# Tuning a minibinder against a PDZ domain

The target is a PDZ domain from rat PDZ domain-containing protein 2.

Target sequence: CVEVLKTSAGLGLSLDGGKSSVSGEGPLVIKRVYKGGAAERAGTIEAGDEILAINGKPLVGLVHFDAWNIMKSVPEGPVQLVIRKH

The starting design, a helical minibinder of 73 residues: SPEEEEGEDMVINFFKYLKWEGVNAKEARREYERFIRRFRKAVKGDDKRIVRRIIRLAERIFKRFMRYLRKNQ

Here is the predicted structure of the unmutated complex.
């Protein structure tokens, strides 16, 4: 579990993946950690890592848009991410 | 910008999802219209310039996707 301080610029992450018809489930994978962003400042998050949950809300099994929408709605400030290291 | 890139990723993954679902042109248009409606609701209050750029990208990809579907039906 990693704490990230969400700012008005967001979490500082680019994501790929989410549920697909091929597997029925698809991991939500960090594509990029933006330089100077909140995730970089947290220090342990890398491209290739999987995001499993945010503030206790599971993201596994969601289509990309639904996961994105949840992450967008989280208030600024401390955010708890559950990460699976690649 | 990070916000713009996040929106671009979301749009790209939406169309990947539609392609994997194997939707026809009628289904694609229905899902796209629903997607845009939901997106606009989610970004109410965001920077309008960024939102406009993401929507323009979505429109561009949708046009190409519909051309692909028409050629493959």

The target's site spans strands carrying S14, D16, K31 and R32, loops carrying S21, V22 and Y34, and a helix carrying H64, F65, D66, W68 and K72. All structures and outcomes here are computed, not measured. Each candidate is made from the template, the best design so far, and compared with it. Substitutions come in pairs, so explanations are inferences.

## 1. R38V + D46E

Binder R38 lies against target F65 and forms a salt bridge with D66, while binder D46, in a loop, pairs with target K72. Would R38V + D46E be expected to raise or lower binding?

Lower it, most likely. The candidate cannot be placed reliably on the target, so its contacts are unknown, although valine cannot keep arginine's salt bridge.

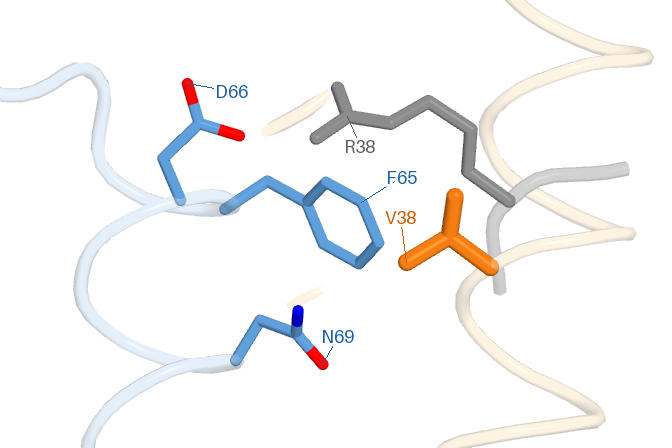
R38V, with the old side chain gray, the new one orange, and target F65, D66 and N69 blue. In every panel, a dashed line is a polar contact in that particular model; some don't hold up in repeat predictions, and the text doesn't count them.

## 2. N13R + D46V

In the binder's first helix, N13 touches target H64 and hydrogen-bonds to D16 and the G17 backbone. Binder D46 pairs with target K72. Does N13R + D46V leave binding intact?

No, it is predicted to impair binding. No dependable complex emerges. Arginine may be too long here, and valine offers target K72 no charge.

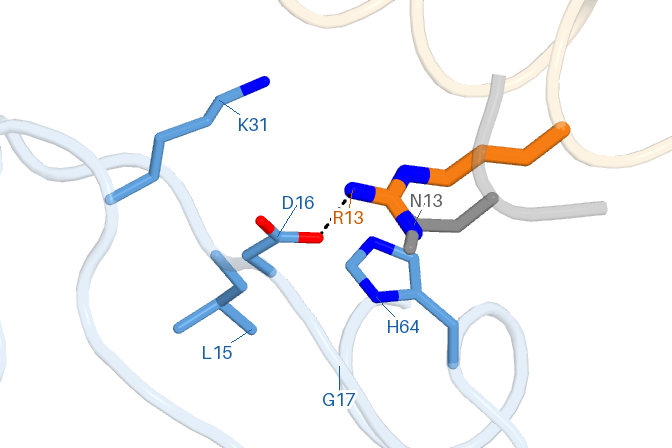
N13R beside target D16, G17 and H64.

## 3. G7L + W20N

In the first helix, binder G7 has no steady contact, while W20 touches target V22 and makes a backbone hydrogen bond to target S21. Should someone ordering G7L + W20N expect better or worse binding?

Far better, by prediction, and this becomes the template. Binder L7 reaches target W68, N20 still touches target V22, and N13 gains a hydrogen bond to the target's L15 backbone. Leucine plausibly buries aromatic surface and steadies the helix, though either substitution could contribute.

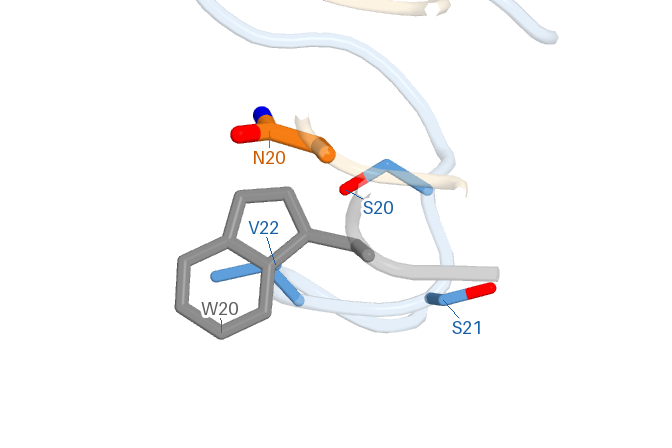
W20N beside target S20, S21 and V22.

## 4. P2S + D46L

Binder P2 rests against target Y34, and binder D46 pairs with target K72. Does P2S + D46L weaken or strengthen the association?

It greatly weakens the modelled association. Serine still meets target Y34, but leucine only grazes K72, and binder N13 loses its backbone partner. The missing salt bridge is a plausible cause.

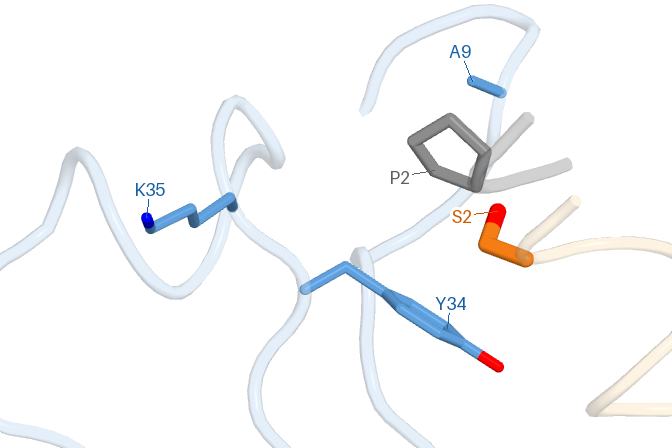
P2S beside target A9, Y34 and K35.

## 5. D9R + E21V

Along the first helix, binder D9 hydrogen-bonds to target S14 and the L15 backbone, and binder E21 to target S21. Could D9R + E21V give a tighter hold?

No, the predicted hold is looser. Arginine brings positive charge close to target K31, while valine touches target V22 without the hydrogen bonds. Repulsion and lost polar contacts may both count.

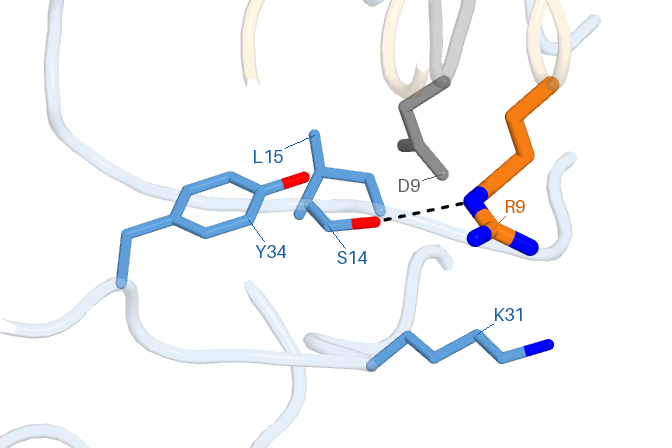
D9R beside target S14, L15 and K31.

## 6. E21S + A42T

Binder E21 bonds to target S21, and A42, in the binder's second helix, sits against target W68. Does E21S + A42T strengthen the binder's grip?

No, computed binding gets weaker. Serine bonds to the target's V22 backbone instead, while threonine touches target W68 and K72 and bonds to N69. These additions may not repay the loss at target S21.

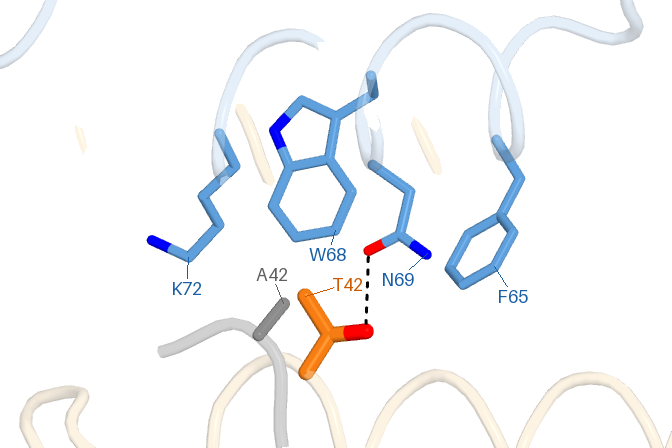
A42T beside target W68, N69 and K72.

## 7. E3D + E6Q

Binder E3 touches target A9. Binder E6 meets target G10 and Y34 and bonds to the backbone from L11 to L13. Would E3D + E6Q be expected to raise or lower binding?

Neither; predicted binding is about the same, and the template stays. Aspartate keeps the contact with target A9, and glutamine bonds to that residue's backbone while still touching Y34. This edge of the interface seems to tolerate rearrangement.

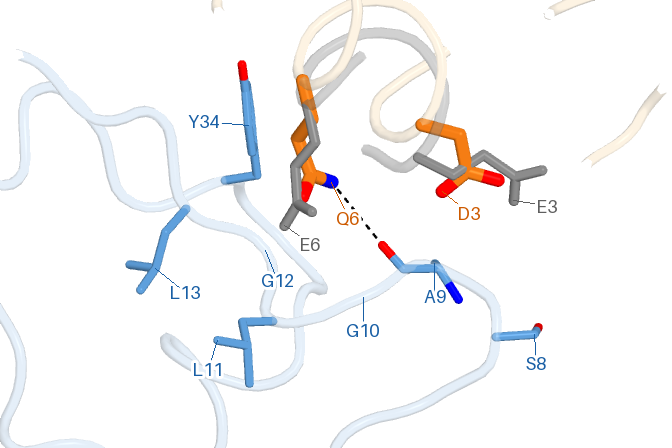
E3D + E6Q beside target S8 through L13 and Y34.

## 8. L7F + N13G

Binder L7 leans on target W68, while binder N13 touches target H64 and bonds to the L15 backbone. Does L7F + N13G leave binding intact?

No, predicted binding falls sharply. Phenylalanine still meets target W68, but glycine makes no steady contact. Removing asparagine probably costs a polar anchor and loosens the helix, though the bulkier ring may also matter.

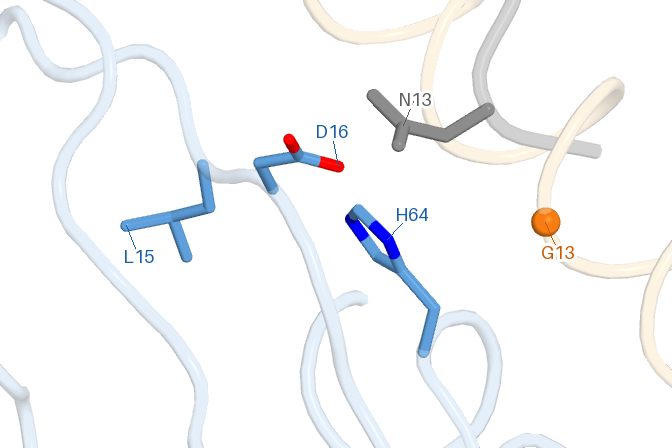
N13G beside target L15, D16 and H64.

## 9. D9E + F39Y

Binder D9 bonds to target S14 and L15, and F39, in the binder's second helix, contacts target W68. If ordered, would D9E + F39Y bind better or worse?

Better, according to the prediction, and both substitutions enter the template. Glutamate trades the old bonds for a salt bridge with target K31, despite nearing the negative D16. Tyrosine stays against target W68. Glutamate's longer reach may help, but its effect is not isolated.

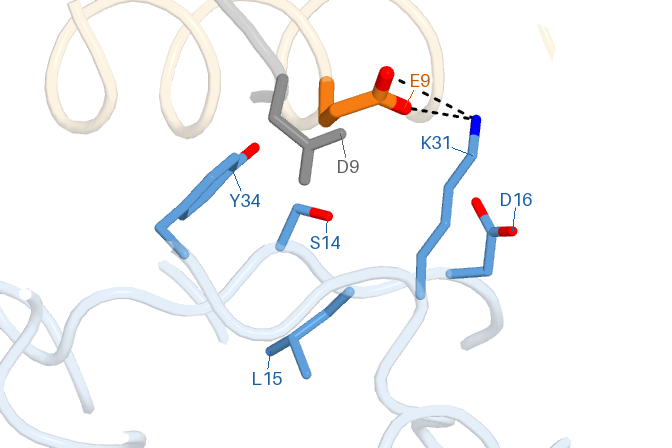
D9E beside target S14, D16 and K31.

## 10. E21N + Y39I

Binder E21 bonds to the side chain and backbone of target S21, and binder Y39 contacts target W68. Does E21N + Y39I weaken or strengthen the association?

It is predicted to weaken it greatly. There is no trustworthy bound structure to explain why, though shortening a polar side chain and removing an aromatic ring could disturb both patches.

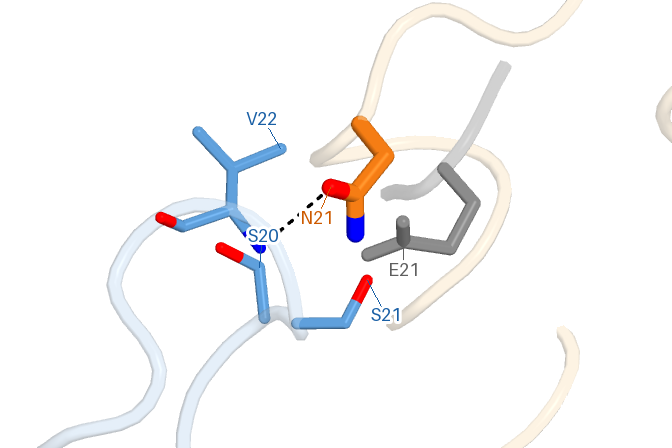
E21N beside target S20, S21 and V22.

## 11. M10V + Y39F

Binder M10 lies against target F65 and W68, and binder Y39 also meets W68. Could M10V + Y39F tighten the hold?

Yes, the modelled hold is tighter, making this the template. Valine keeps methionine's partners, the restored phenylalanine touches both target rings, and binder E6 gains a hydrogen bond to target W68. A compact valine may let its neighbors settle more snugly.

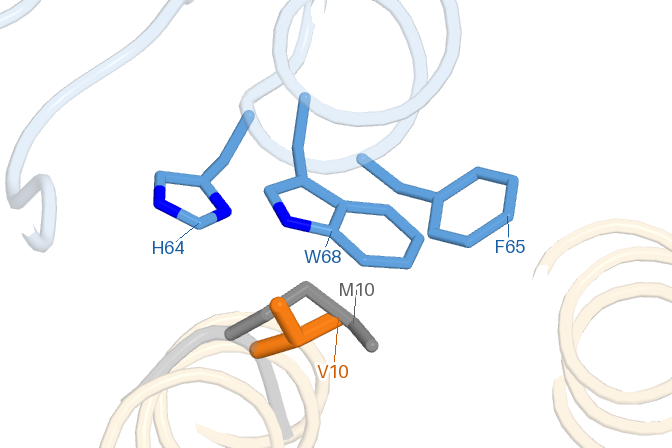
M10V beside target H64, F65 and W68.

## 12. E6M + R38M

Binder E6 bonds to target W68, while binder R38 touches target F65 and pairs with D66. Does E6M + R38M strengthen binding?

No, predicted binding weakens. Binder M6 turns to target G12, L13 and Y34, and binder M38 keeps only target F65. Nonpolar contact apparently cannot replace the lost hydrogen bond and salt bridge.

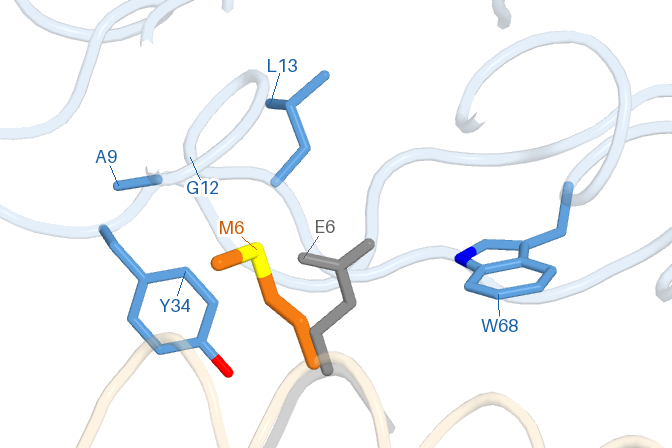
E6M beside target G12, L13, Y34 and W68.

## 13. E9L + I61R

Binder E9 pairs with target K31 but sits near D16. In the binder's third helix, I61 has no steady target contact. Would ordering E9L + I61R bring better or worse binding?

Neither; computed binding is similar, and the template is kept. Leucine touches target K31, and arginine finds no lasting partner. Losing the salt bridge may be offset by relieving repulsion from target D16.

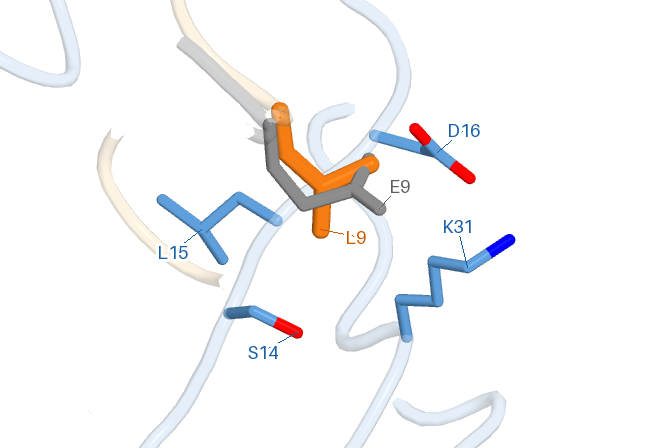
E9L beside target D16 and K31.

## 14. N20S + F39S

Binder N20 touches target V22, and binder F39 nestles against target F65 and W68. Does N20S + F39S weaken or strengthen the association?

It weakens the predicted association. Binder S20 retains target V22, but binder S39 merely brushes target F65 and loses W68. Reduced burial of the aromatic patch is the likelier cost.

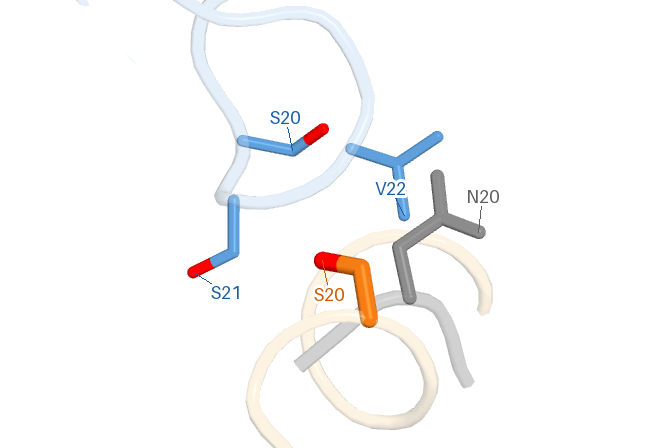
N20S beside target S20, S21 and V22.

## 15. P2R + E6M

Binder P2 contacts target Y34, and binder E6 bonds to target W68. Could P2R + E6M give a tighter hold?

No, a looser hold is expected. Arginine keeps target Y34 and bonds to the K35 backbone, while methionine meets target G12 and Y34. The bond to target W68 disappears, as does binder N13's bond to target D16, perhaps outweighing the gains.

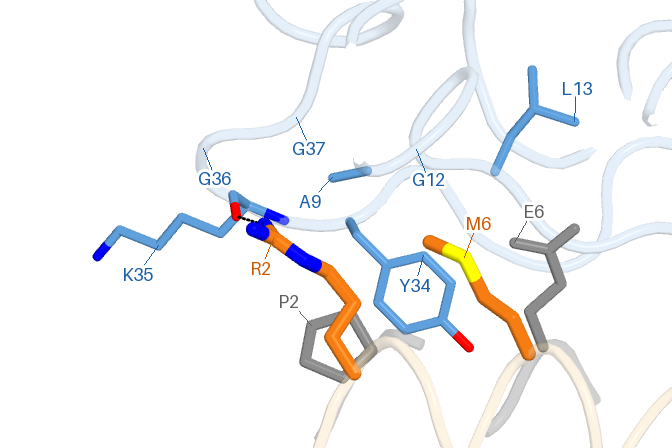
P2R + E6M beside target G12, Y34 and K35.

## 16. E9A + F35V

Binder E9 pairs with target K31, and F35, in the binder's second helix, touches target F65. Does E9A + F35V strengthen the grip?

No, modelled binding gets weaker. Alanine only skims target L15 and H64, valine still reaches F65, and binder E21 loses its bonds to target S21. Both smaller side chains probably fill the interface less well.

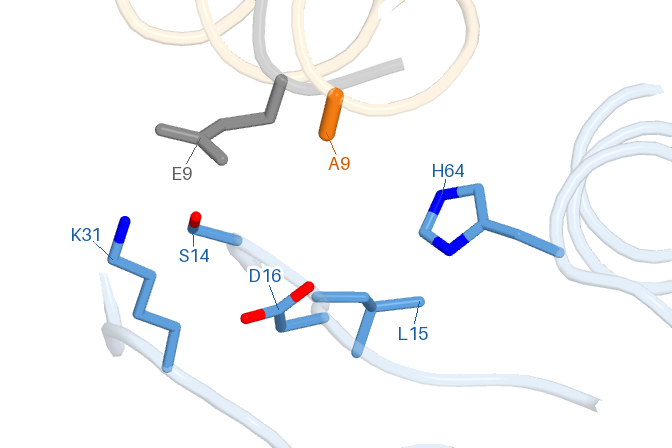
E9A beside target L15, K31 and H64.

## 17. N20D + E21L

Binder N20 touches target V22, and binder E21 bonds to target S21. Would N20D + E21L be expected to raise or lower binding?

Lower it, most likely. Aspartate keeps target V22 and bonds to S20, and both new residues bond through their backbones to target S21. Leucine's side chain cannot hydrogen-bond as glutamate's does, which may explain the drop.

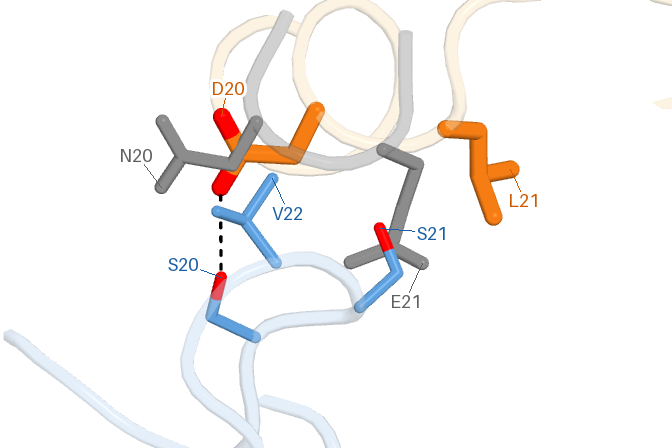
N20D + E21L beside target S20, S21 and V22.

## 18. E5W + F35V

Binder E5 touches target Y34 and forms a salt bridge with R32, while binder F35 meets target F65. Does E5W + F35V leave binding intact?

No, it impairs predicted binding. Tryptophan keeps target Y34 but loses R32, and valine remains against F65. The missing charge pair, the smaller side chain at binder position 35, or both could be responsible.

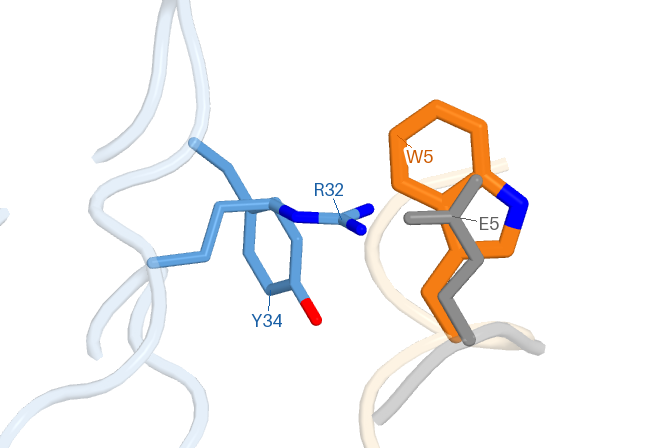
E5W beside target R32 and Y34.

## 19. N13H + A42G

Binder N13 bonds to target L15 and D16 and touches H64, while binder A42 sits against target W68. Should someone ordering N13H + A42G expect better or worse binding?

Far worse, by prediction. Histidine keeps target D16 and H64 but bonds to the backbone of G17 instead of L15. Glycine scarcely reaches target W68 or K72. The ring may shift the first helix, while glycine may unsettle the second.

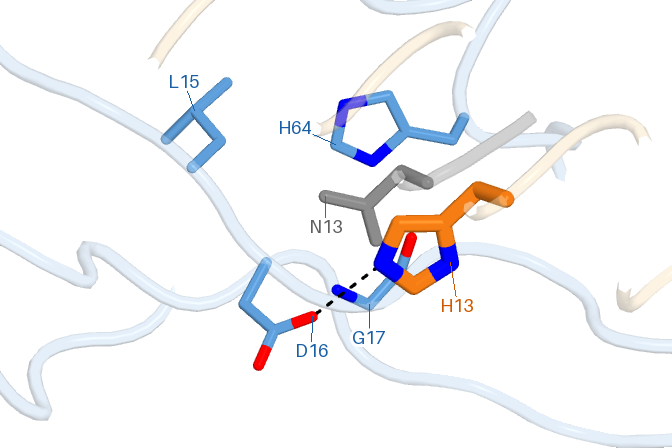
N13H beside target L15, D16, G17 and H64.

## What this target wants from a binder

The best design is candidate 11, which carries G7L + D9E + M10V + W20N relative to the start. It is predicted to bind far better than the start, with a confidently modelled interface.

Its sequence: SPEEEELEEVVINFFKYLKNEGVNAKEARREYERFIRRFRKAVKGDDKRIVRRIIRLAERIFKRFMRYLRKNQ

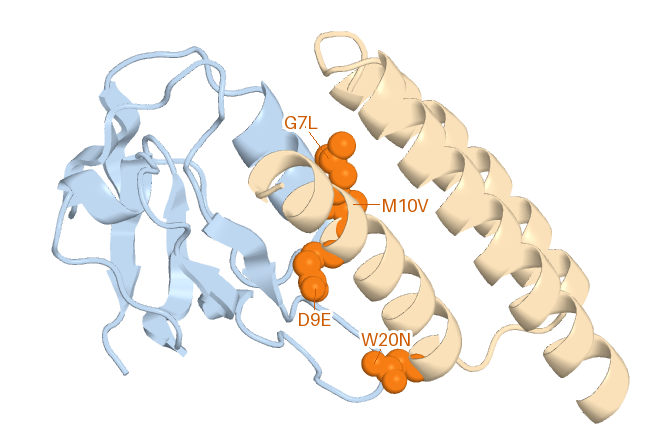
The final complex, with the target pale blue, the binder pale orange and side chains that differ from the start as orange spheres.

The predictions favor hydrophobic cover for target F65 and W68: leucine at binder position 7, compact valine at 10, phenylalanines at 35 and 39, and alanine at 42.

Around that patch, they favor matched polar partners. Binder N13 bonds to target L15 and D16, binder E21 to target S21, and binder E6 to target W68. Binder E5, R38 and D46 form salt bridges with target R32, D66 and K72, respectively. Binder position 9 appears to accept glutamate or leucine against target K31, and asparagine suffices at binder position 20.

With the caution that no substitution is tested alone, the predictions disfavor removing those three salt bridges, replacing binder N13 or E21, shrinking binder positions 35, 39 or 42, putting methionine at 6, or bringing positive charge next to target K31.